A minibinder on a Knr4/Smi1-like domain: how side chains suit or spoil an interface

The target is a Knr4/Smi1-like domain-containing protein from Gammaproteobacteria, possibly one domain of it, with this sequence: MEILEKLEKKYQIMLPKTYKRWFIEGGQKNDSFIGTDIDEPYLNELNDWAKELLEDSGSEYILPENAFVFAMHQGYQFMYFICDGHDDPEVWYYIEDEPMPVVKWKSFSDFIHESV

The starting design is a 74-residue minibinder: QSLSFASKILYKEARKYGSYKNIEELKELGEKEGDEELKNFIKKLQLKPSSQYTEEEVERLKKYVKRLNELKKQ

Predicted complex (target, then binder):
Amino acid sequence: MEILEKLEKKYQIMLPKTYKRWFIEGGQKNDSFIGTDIDEPYLNELNDWAKELLEDSGSEYILPENAFVFAMHQGYQFMYFICDGHDDPEVWYYIEDEPMPVVKWKSFSDFIHESV
Amino acid sequence: QSLSFASKILYKEARKYGSYKNIEELKELGEKEGDEELKNFIKKLQLKPSSQYTEEEVERLKKYVKRLNELKKQ
Repeated sequence: MEILEKLEKKYQIMLPKTYKRWFIEGGQKNDSFIGTDIDEPYLNELNDWAKELLEDSGSEYILPENAFVFAMHQGYQFMYFICDGHDDPEVWYYIEDEPMPVVKWKSFSDFIHESV
Repeated sequence: QSLSFASKILYKEARKYGSYKNIEELKELGEKEGDEELKNFIKKLQLKPSSQYTEEEVERLKKYVKRLNELKKQ
């Protein structure tokens, strides 16, 4: 709870309802996320790390100001959503050396179900 | 704070040497040569995010990547 409020203030965003519920219920602590930064202590670094990865990969893509990167696996792939008021947003995926990210899950709920 | 200057430098090196391309090529090298030590090392690294690699792990990874790059020159 406290970390989510800090992130919303830091990035000037409202996190999606499905993400906040999942996080509060401890969804990020699932063993399916081995090798993935998806929780403290580095959750507050992931937007910056994603921007660095895009830059290092030579991607022309600019991470939107209202994006929130909620997972980074092994430092070379990350997942994010756009905080535009949708309770259960599409989940975007990027892996290094690709030109652009893609929508990989139609919603955060779909991401949760596939990861369990 | 959760990150020092030294930790930021270590993470950047972990990401650089632990890149997707390097890791995939090191997996292939381990299989091709039957190098169980290399195979086990990569498996161990993949059990945690690169943000948590130790200085010793990053140093070992750098040595394997240097070996990989030298083999490519031949």

All structures and binding outcomes described here are computed predictions, not measurements.

In the starting model, the binder lies across a target surface built from a helix, strands and loops. Its Leu3, in a loop, packs against target Tyr42, Glu45 and Trp49. Tyr11 and Arg15, on the binder's first helix, face the target helix: Tyr11 covers Trp49, while Arg15 forms salt bridges with Glu52 and Asp56 and also packs on Glu52 and Gly75. On the second helix, Tyr20 rests on target Tyr76, Ile95 and Glu96, and its backbone hydrogen-bonds to Glu96. Leu47, on the third helix, meets Ile34. The loop after it follows the target's loops: the Lys48 backbone bonds to Gln74, Pro49 packs on Gly35, Thr36 and Asp37, Ser50 and Tyr53 hydrogen-bond to Gln74, and Ser51 bonds to Asp37 while touching Tyr42 and Trp49. Each step below is compared with the parent, the best design so far.

The first step makes three swaps: phenylalanine in place of Leu3, phenylalanine in place of Tyr20, and lysine in place of Pro49. The modelled interface deteriorates sharply, and the parent stays. No dependable placement emerges for the new side chains, so only the old contacts can be read. Lysine's long, charged chain may fit poorly where compact proline lay against Gly35 and Thr36, but the three swaps cannot be separated.

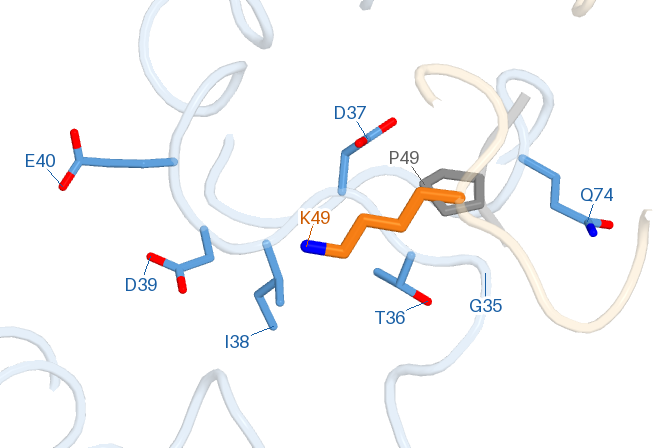
Lysine in place of Pro49, with the old side chain gray, the new one orange and target residues, including Gly35, Thr36 and Asp37, blue. Dashes in these pictures mark polar contacts in a single prediction; a bond that most other predictions lack is treated as absent in the text.

Next come phenylalanine in place of Tyr11 and methionine in place of Lys12, neighbors on the first helix. Predicted affinity falls steeply, and neither swap is kept. Tyr11 had packed on target Trp49, and Lys12 had lightly touched Glu52; the variant's own contacts are too uncertain to describe. Methionine removes a positive charge near acidic Glu52, which may contribute to the loss.

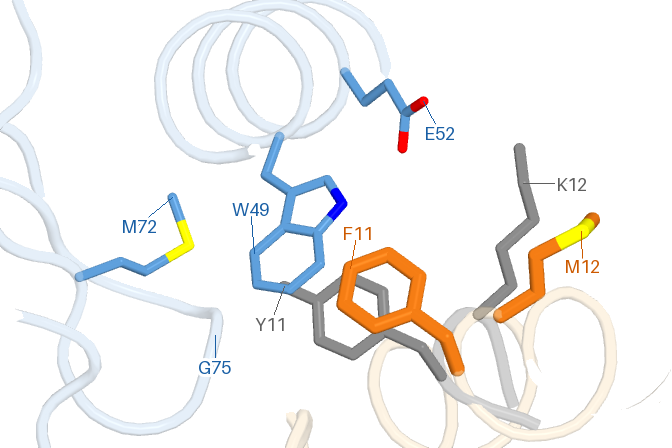
Phenylalanine in place of Tyr11 and methionine in place of Lys12, laid onto the earlier design's pose near target Trp49 and Glu52.

The following step puts asparagine in place of Leu47 and valine in place of Pro49. It comes out far behind in the prediction, so the parent is unchanged. Leu47 had met target Ile34, and Pro49 had covered Gly35, Thr36 and Asp37. The model gives no reliable replacement for these contacts. Valine is nonpolar, as proline is, and the old contacts alone do not explain so large a fall.

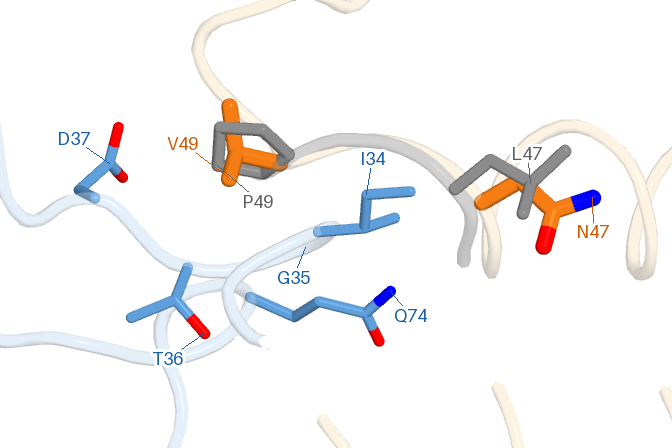
Valine in place of Pro49 and asparagine in place of Leu47, near target Ile34, Gly35, Thr36 and Asp37.

Now glycine in place of Lys12 is paired with tyrosine in place of Lys48. This pair is predicted to bind much worse and is set aside. Lys12 had only grazed Glu52, while Lys48 had used its backbone to hydrogen-bond to Gln74. How the variant would sit is unclear. Glycine has no side chain with which to offer Glu52 a positive charge, a possible part of the problem.

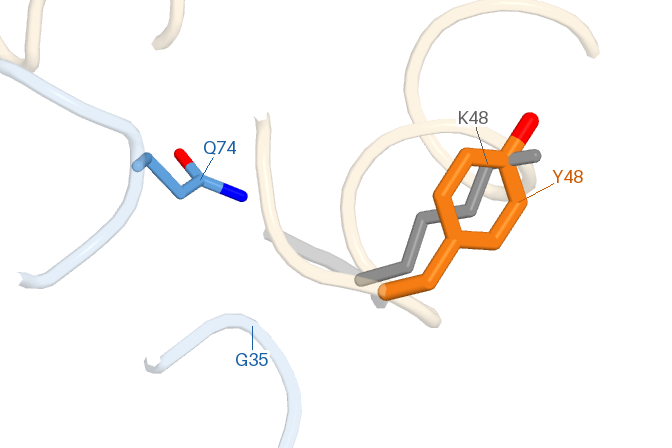
Tyrosine in place of Lys48, with target Gly35 and Gln74.

Tryptophan in place of Tyr20 and histidine in place of Leu47 make up the next step. The modelled interface is much worse, and the parent remains. Tyr20 had packed on Tyr76, Ile95 and Glu96, with a backbone hydrogen bond to Glu96; Leu47 had packed on Ile34. Neither new residue can be placed with confidence. Tryptophan's extra bulk may crowd its site, though histidine could equally be at fault.

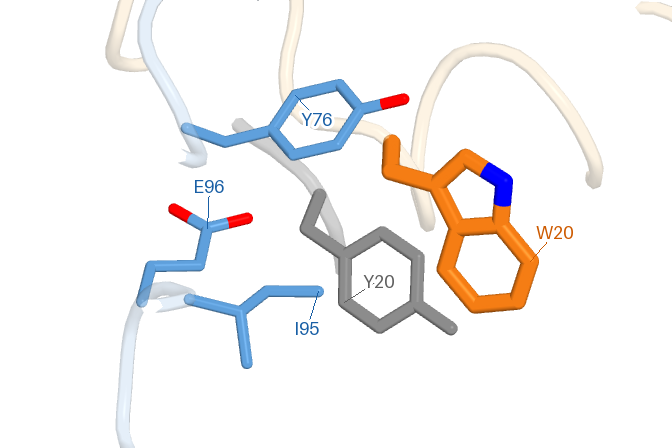
Tryptophan in place of Tyr20, with target Tyr76, Ile95 and Glu96.

The next pair is threonine in place of Leu47 and alanine in place of Ser50. Predicted affinity is essentially unchanged, and the parent is retained. Thr47 makes only slight contact with Ile34 and Gly35. Ala50 still packs on Gln74 but loses the serine side chain's hydrogen bond to that residue's backbone. Meanwhile the backbone of binder Leu45 gains a hydrogen bond to Gln74, which may offset the loss.

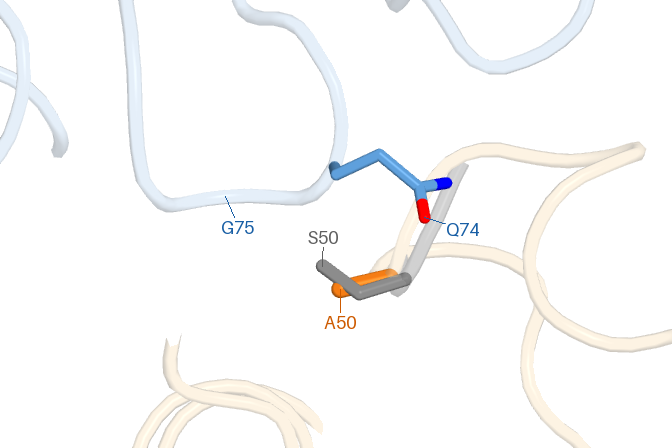
Alanine in place of Ser50, with target Gln74 and Gly75.

Tryptophan in place of Tyr11 then joins phenylalanine in place of Leu45. The combination comes out far behind, so neither swap carries forward. In the parent, Tyr11 packs on Trp49 and Leu45 has slight contact with Gln74. The variant yields no trustworthy contacts of its own. Both replacements are larger, and the added size may be hard to accommodate.

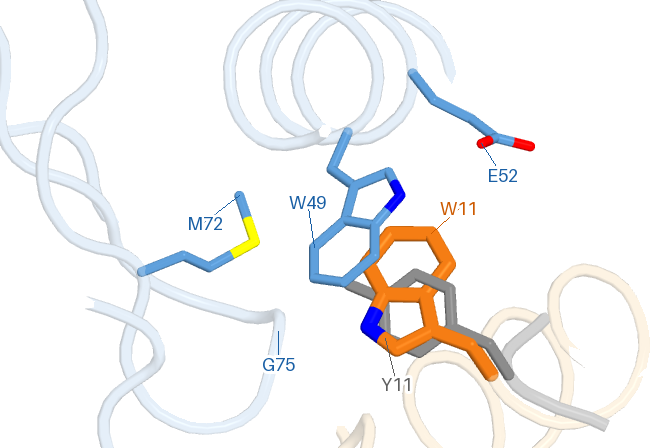
Tryptophan in place of Tyr11, near target Trp49, Glu52, Met72 and Gly75.

Three swaps follow: arginine in place of Tyr11, valine in place of Tyr20, and aspartate in place of Pro49. The prediction is again much worse, and the parent holds. The swaps alter the packing sites on Trp49, on the Tyr76, Ile95 and Glu96 patch, and on the loop from Gly35 to Asp37. What replaces that packing is unresolved. Aspartate at position 49 would put a negative charge near target Asp37, and repulsion between them is a plausible contributor.

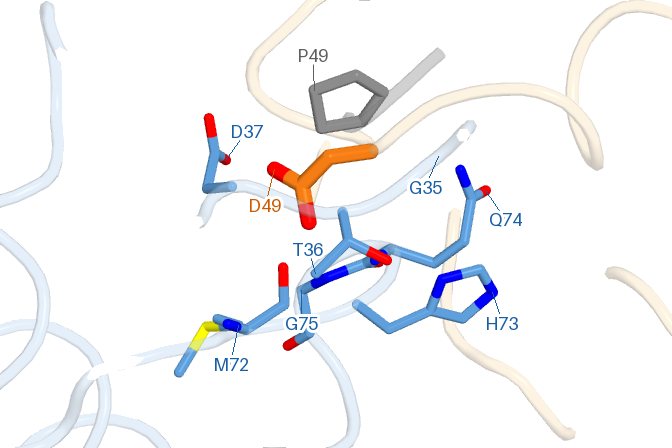
Aspartate in place of Pro49, laid onto the earlier design's pose near target Gly35, Thr36, Asp37 and Gln74.

Next, lysine in place of Tyr20 is combined with glutamate in place of Lys66 on the fourth helix. The modelled interface improves, and both swaps enter the new parent. Lys20 keeps the packing on Tyr76, Ile95 and Glu96 and the backbone bond to Glu96, while position 66 has no steady target contact before or after. The contacts at the swapped positions therefore do not explain the gain. Elsewhere, binder Lys12 gains a salt bridge with Glu52, an attraction between opposite charges that may help.

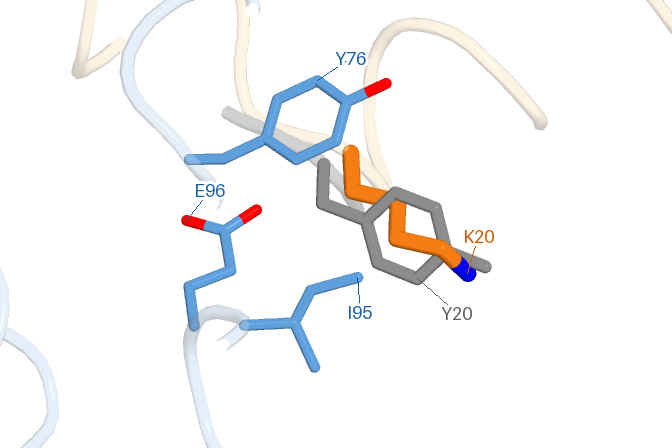
Lysine in place of Tyr20, with target Tyr76, Ile95 and Glu96.

From this parent, glutamine replaces Leu47 and methionine replaces Ser50. Predicted affinity rises strongly, and both are carried forward. Gln47 packs on Ile34, where leucine had made only slight contact in this parent. Met50 packs on Gln74 and Gly75, giving up serine's side-chain hydrogen bonds to their backbones, and the Ser51 backbone gains a bond to Asp37. Lys20 loses its packing on Glu96 and Pro49 its packing on Gly35. Methionine's larger nonpolar surface may outweigh these losses, but the pair was not tested apart.

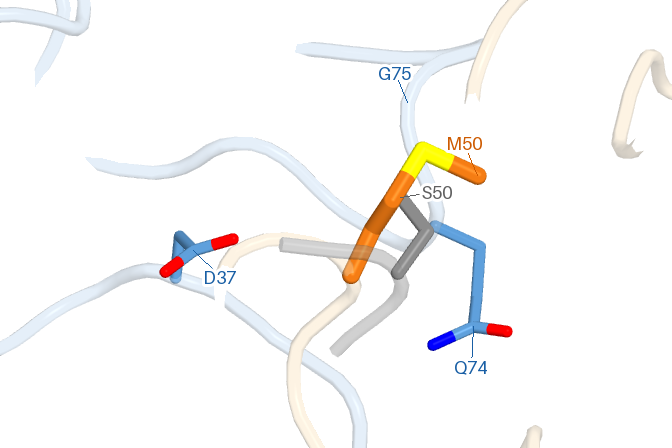
Methionine in place of Ser50, with target Asp37, Gln74 and Gly75.

Glycine in place of Gln1, alanine in place of Leu3 and glutamine in place of Lys20 are then tried together. They are predicted to bind worse, and the parent stays. Gln1 gives up a faint contact with Pro41, and Leu3 gives up its packing on Tyr42 and Glu45; neither replacement touches the target steadily. Gln20 packs on Tyr76 and Glu96 and regains the backbone bond to Glu96, but leaves Ile95. The loss of nonpolar bulk at position 3 is a likely, though not isolated, cause.

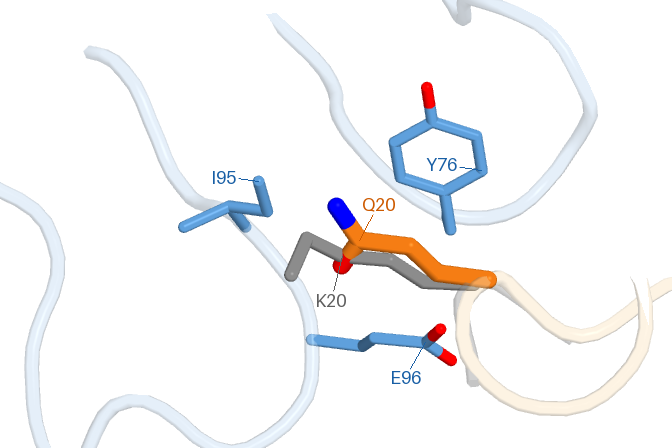
Glutamine in place of Lys20, with target Tyr76, Ile95 and Glu96.

The next three swaps are glutamine in place of Ser7, leucine in place of Lys20 and aspartate in place of Glu57. The design comes out ahead in the prediction, and all three join the parent. Leu20 packs on Tyr76, Ile95 and Glu96, and its backbone hydrogen-bonds to Glu96; lysine had packed only on the first two. Gln7 adds a light touch on Tyr42, and position 57 remains without steady contact. Leucine's nonpolar side chain plausibly suits Tyr76 and Ile95, although its share of the gain is unknown.

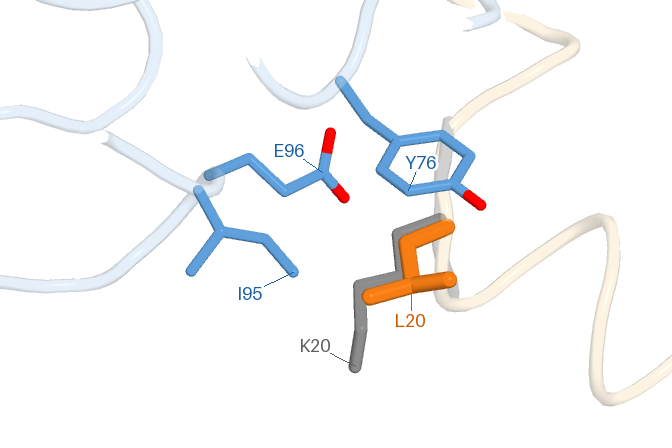
Leucine in place of Lys20, with target Tyr76, Ile95 and Glu96.

Arginine in place of Tyr11 now comes with valine in place of Met50. The modelled interface deteriorates greatly, so Tyr11 and Met50 are kept. Arg11 still packs on Trp49. Val50 packs on Gln74 but loses Gly75 and the backbone hydrogen bond to Asp37. Valine's smaller side chain may cover too little here, but the arginine could also be costly.

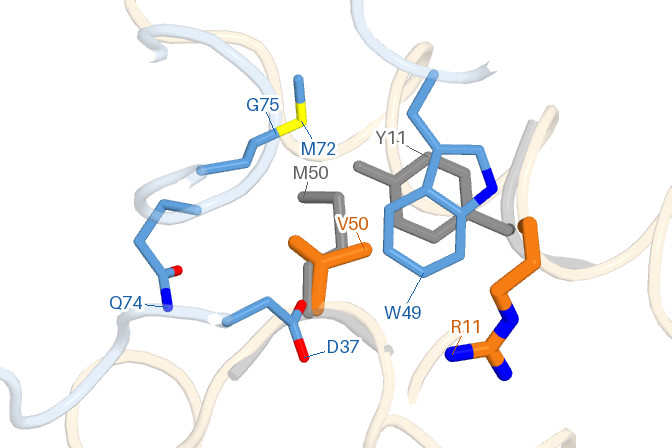
Valine in place of Met50 and arginine in place of Tyr11, with target residues including Asp37, Trp49, Gln74 and Gly75.

At the start of the chain, isoleucine replaces Gln1 and tyrosine replaces Leu3. The prediction hardly moves, and the parent is retained. Gln1 had packed on Pro41 and bonded through its backbone to Asn44; Ile1 has no steady contact. Leu3 had packed on Tyr42, Glu45 and Trp49, with a backbone bond to Glu45, whereas Tyr3 only brushes Tyr42. These losses would suggest a weaker interface, so the contacts do not explain the even result.

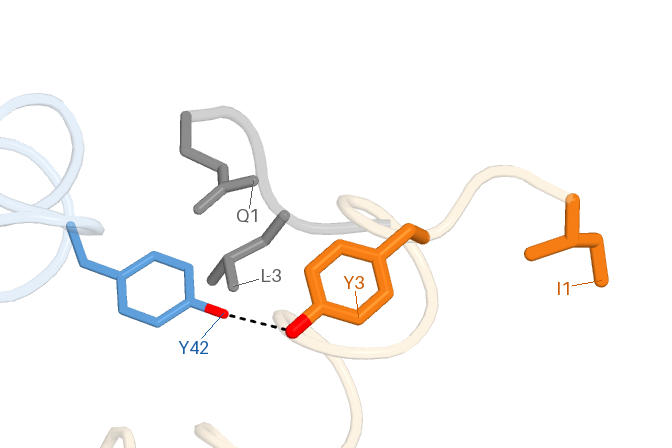
Tyrosine in place of Leu3 and isoleucine in place of Gln1, with the old binder laid onto the new pose near target Tyr42.

Tyrosine in place of Lys12, tryptophan in place of Arg15 and phenylalanine in place of Lys48 form the next step. Predicted affinity drops heavily, and none is adopted. Arg15 had packed on Glu52 and Gly75 and held salt bridges to Glu52 and Asp56; Lys12 had touched Glu52 lightly, and the Lys48 backbone had bonded to Gln74. The new arrangement is not reliably modelled. Tryptophan cannot supply arginine's positive charge to the two acids, a likely part of the loss.

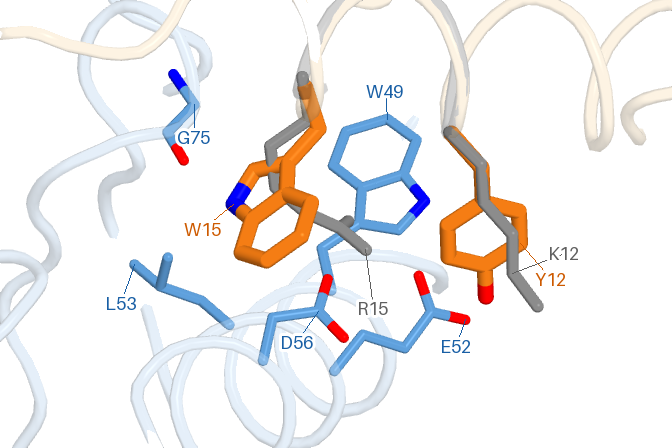
Tryptophan in place of Arg15 and tyrosine in place of Lys12, laid onto the earlier design's pose near target Trp49, Glu52 and Asp56.

Next, tryptophan takes the place of Gln47 and glutamate the place of Ser51. The pair is predicted to bind far worse, leaving the parent as it was. Gln47 had packed on Ile34. Ser51 had hydrogen-bonded to Asp37, including through its backbone, and packed on Tyr42 and Trp49. No credible set of new contacts appears. Glutamate would bring a negative charge close to Asp37, so repulsion may contribute.

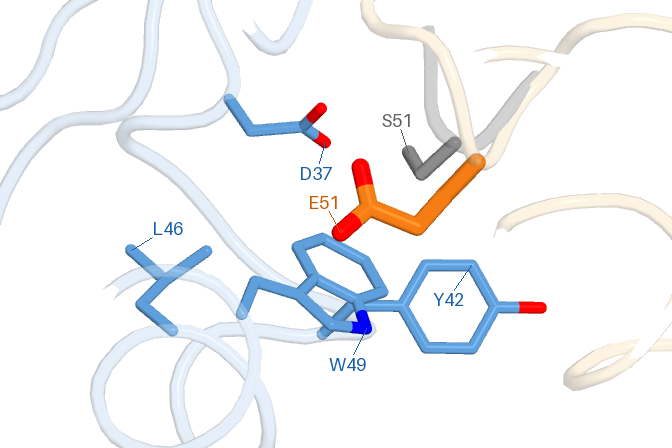
Glutamate in place of Ser51, laid onto the earlier design's pose near target Asp37, Tyr42 and Trp49.

Serine in place of Pro49 and arginine in place of Tyr53 come next. The modelled interface worsens, though less drastically than in the step before, and the parent stays. Ser49 packs on Gly35, Thr36 and Asp37 and gains a hydrogen bond to Asp37. Arg53, however, only grazes Gln74, to which Tyr53 had hydrogen-bonded. Nearby, Lys48 loses its backbone bond to Gln74 and Met50 its packing there, while the Gln46 backbone gains a bond to it. Met50 now packs on Trp49, Leu3 no longer does, and Arg15 reaches Leu53. The weakened hold on Gln74 may outweigh the gains.

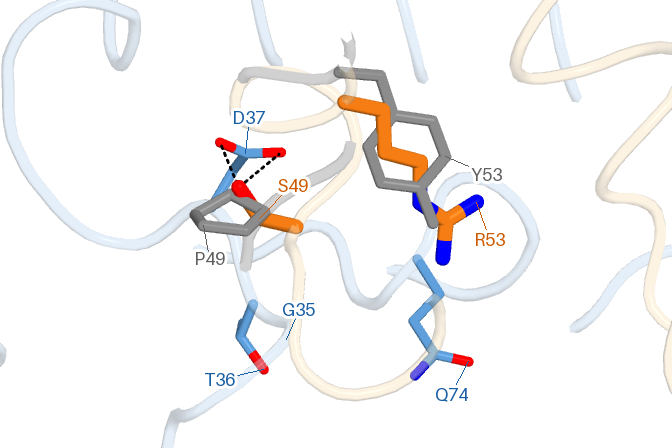
Serine in place of Pro49 and arginine in place of Tyr53, with target Gly35, Thr36, Asp37 and Gln74.

The last step sets methionine in place of Gln1 and proline in place of Arg15. It falls far behind in the prediction, and neither swap is accepted. Gln1 had packed on Pro41 and bonded through its backbone to Asn44, while Arg15 had its salt bridges to Glu52 and Asp56. The variant's placement is too doubtful to compare in detail. Uncharged proline cannot replace those salt bridges, which may account for part of the fall.

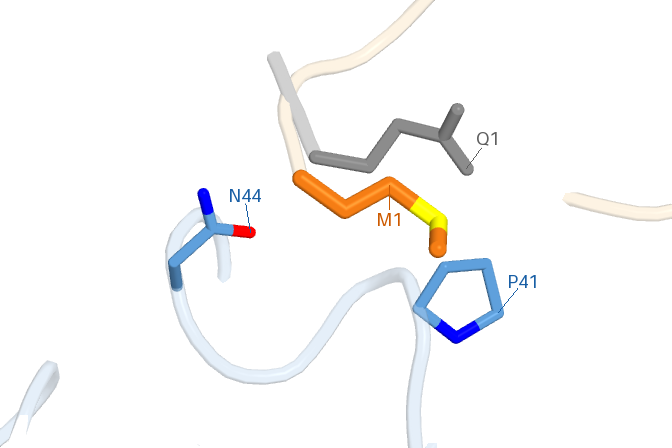
Methionine in place of Gln1, with target Pro41 and Asn44.

The overall best is therefore the parent that gained Gln7, Leu20 and Asp57, on top of Gln47, Met50 and Glu66 from earlier steps. It is predicted to bind far better than the starting design: QSLSFAQKILYKEARKYGSLKNIEELKELGEKEGDEELKNFIKKLQQKPMSQYTEEDVERLKKYVERLNELKKQ

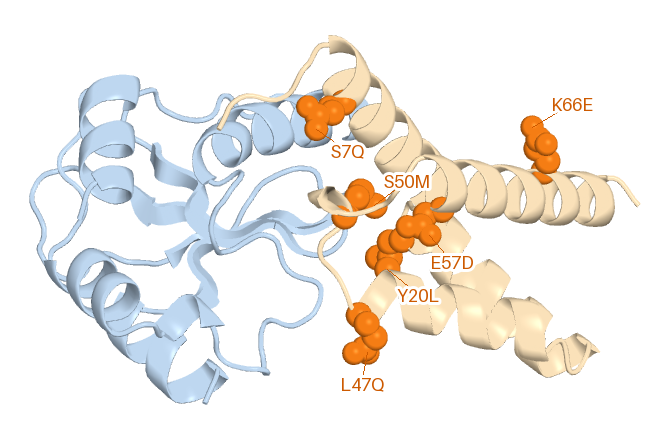
The whole final complex, with the target pale blue, the binder pale orange and the side chains that differ from the start as orange spheres.

What the predictions favor is a binder that meets this target's acidic helix, its Tyr76 and Ile95 patch and its Gln74 loop together. Facing the helix, they favor tyrosine at position 11 over Trp49 and a positive charge at 15 for Glu52 and Asp56. Lysine at 12 also looks worth keeping near Glu52. Every replacement at these three positions lost heavily, though always alongside other swaps.

At position 20, leucine is the best choice seen and lysine a workable one; phenylalanine, tryptophan and valine appeared only in failing combinations. At 50, methionine's long nonpolar chain is favored over Gln74 and Gly75, with valine a doubtful substitute. Glutamine at 47 accompanied the largest gain, but its own part is unproven.

Around the loop, the predictions favor keeping proline at 49, small serine at 51 beside Asp37, and tyrosine at 53 for Gln74. Added negative charge near Asp37 is best avoided. Lys48 works through its backbone, yet both aromatic replacements came in failing groups. At position 3, leucine is a sound choice and alanine a risky one, while tyrosine, tried with isoleucine at 1, cost little. Since most swaps were tested in company, these are preferences to test singly, not rules.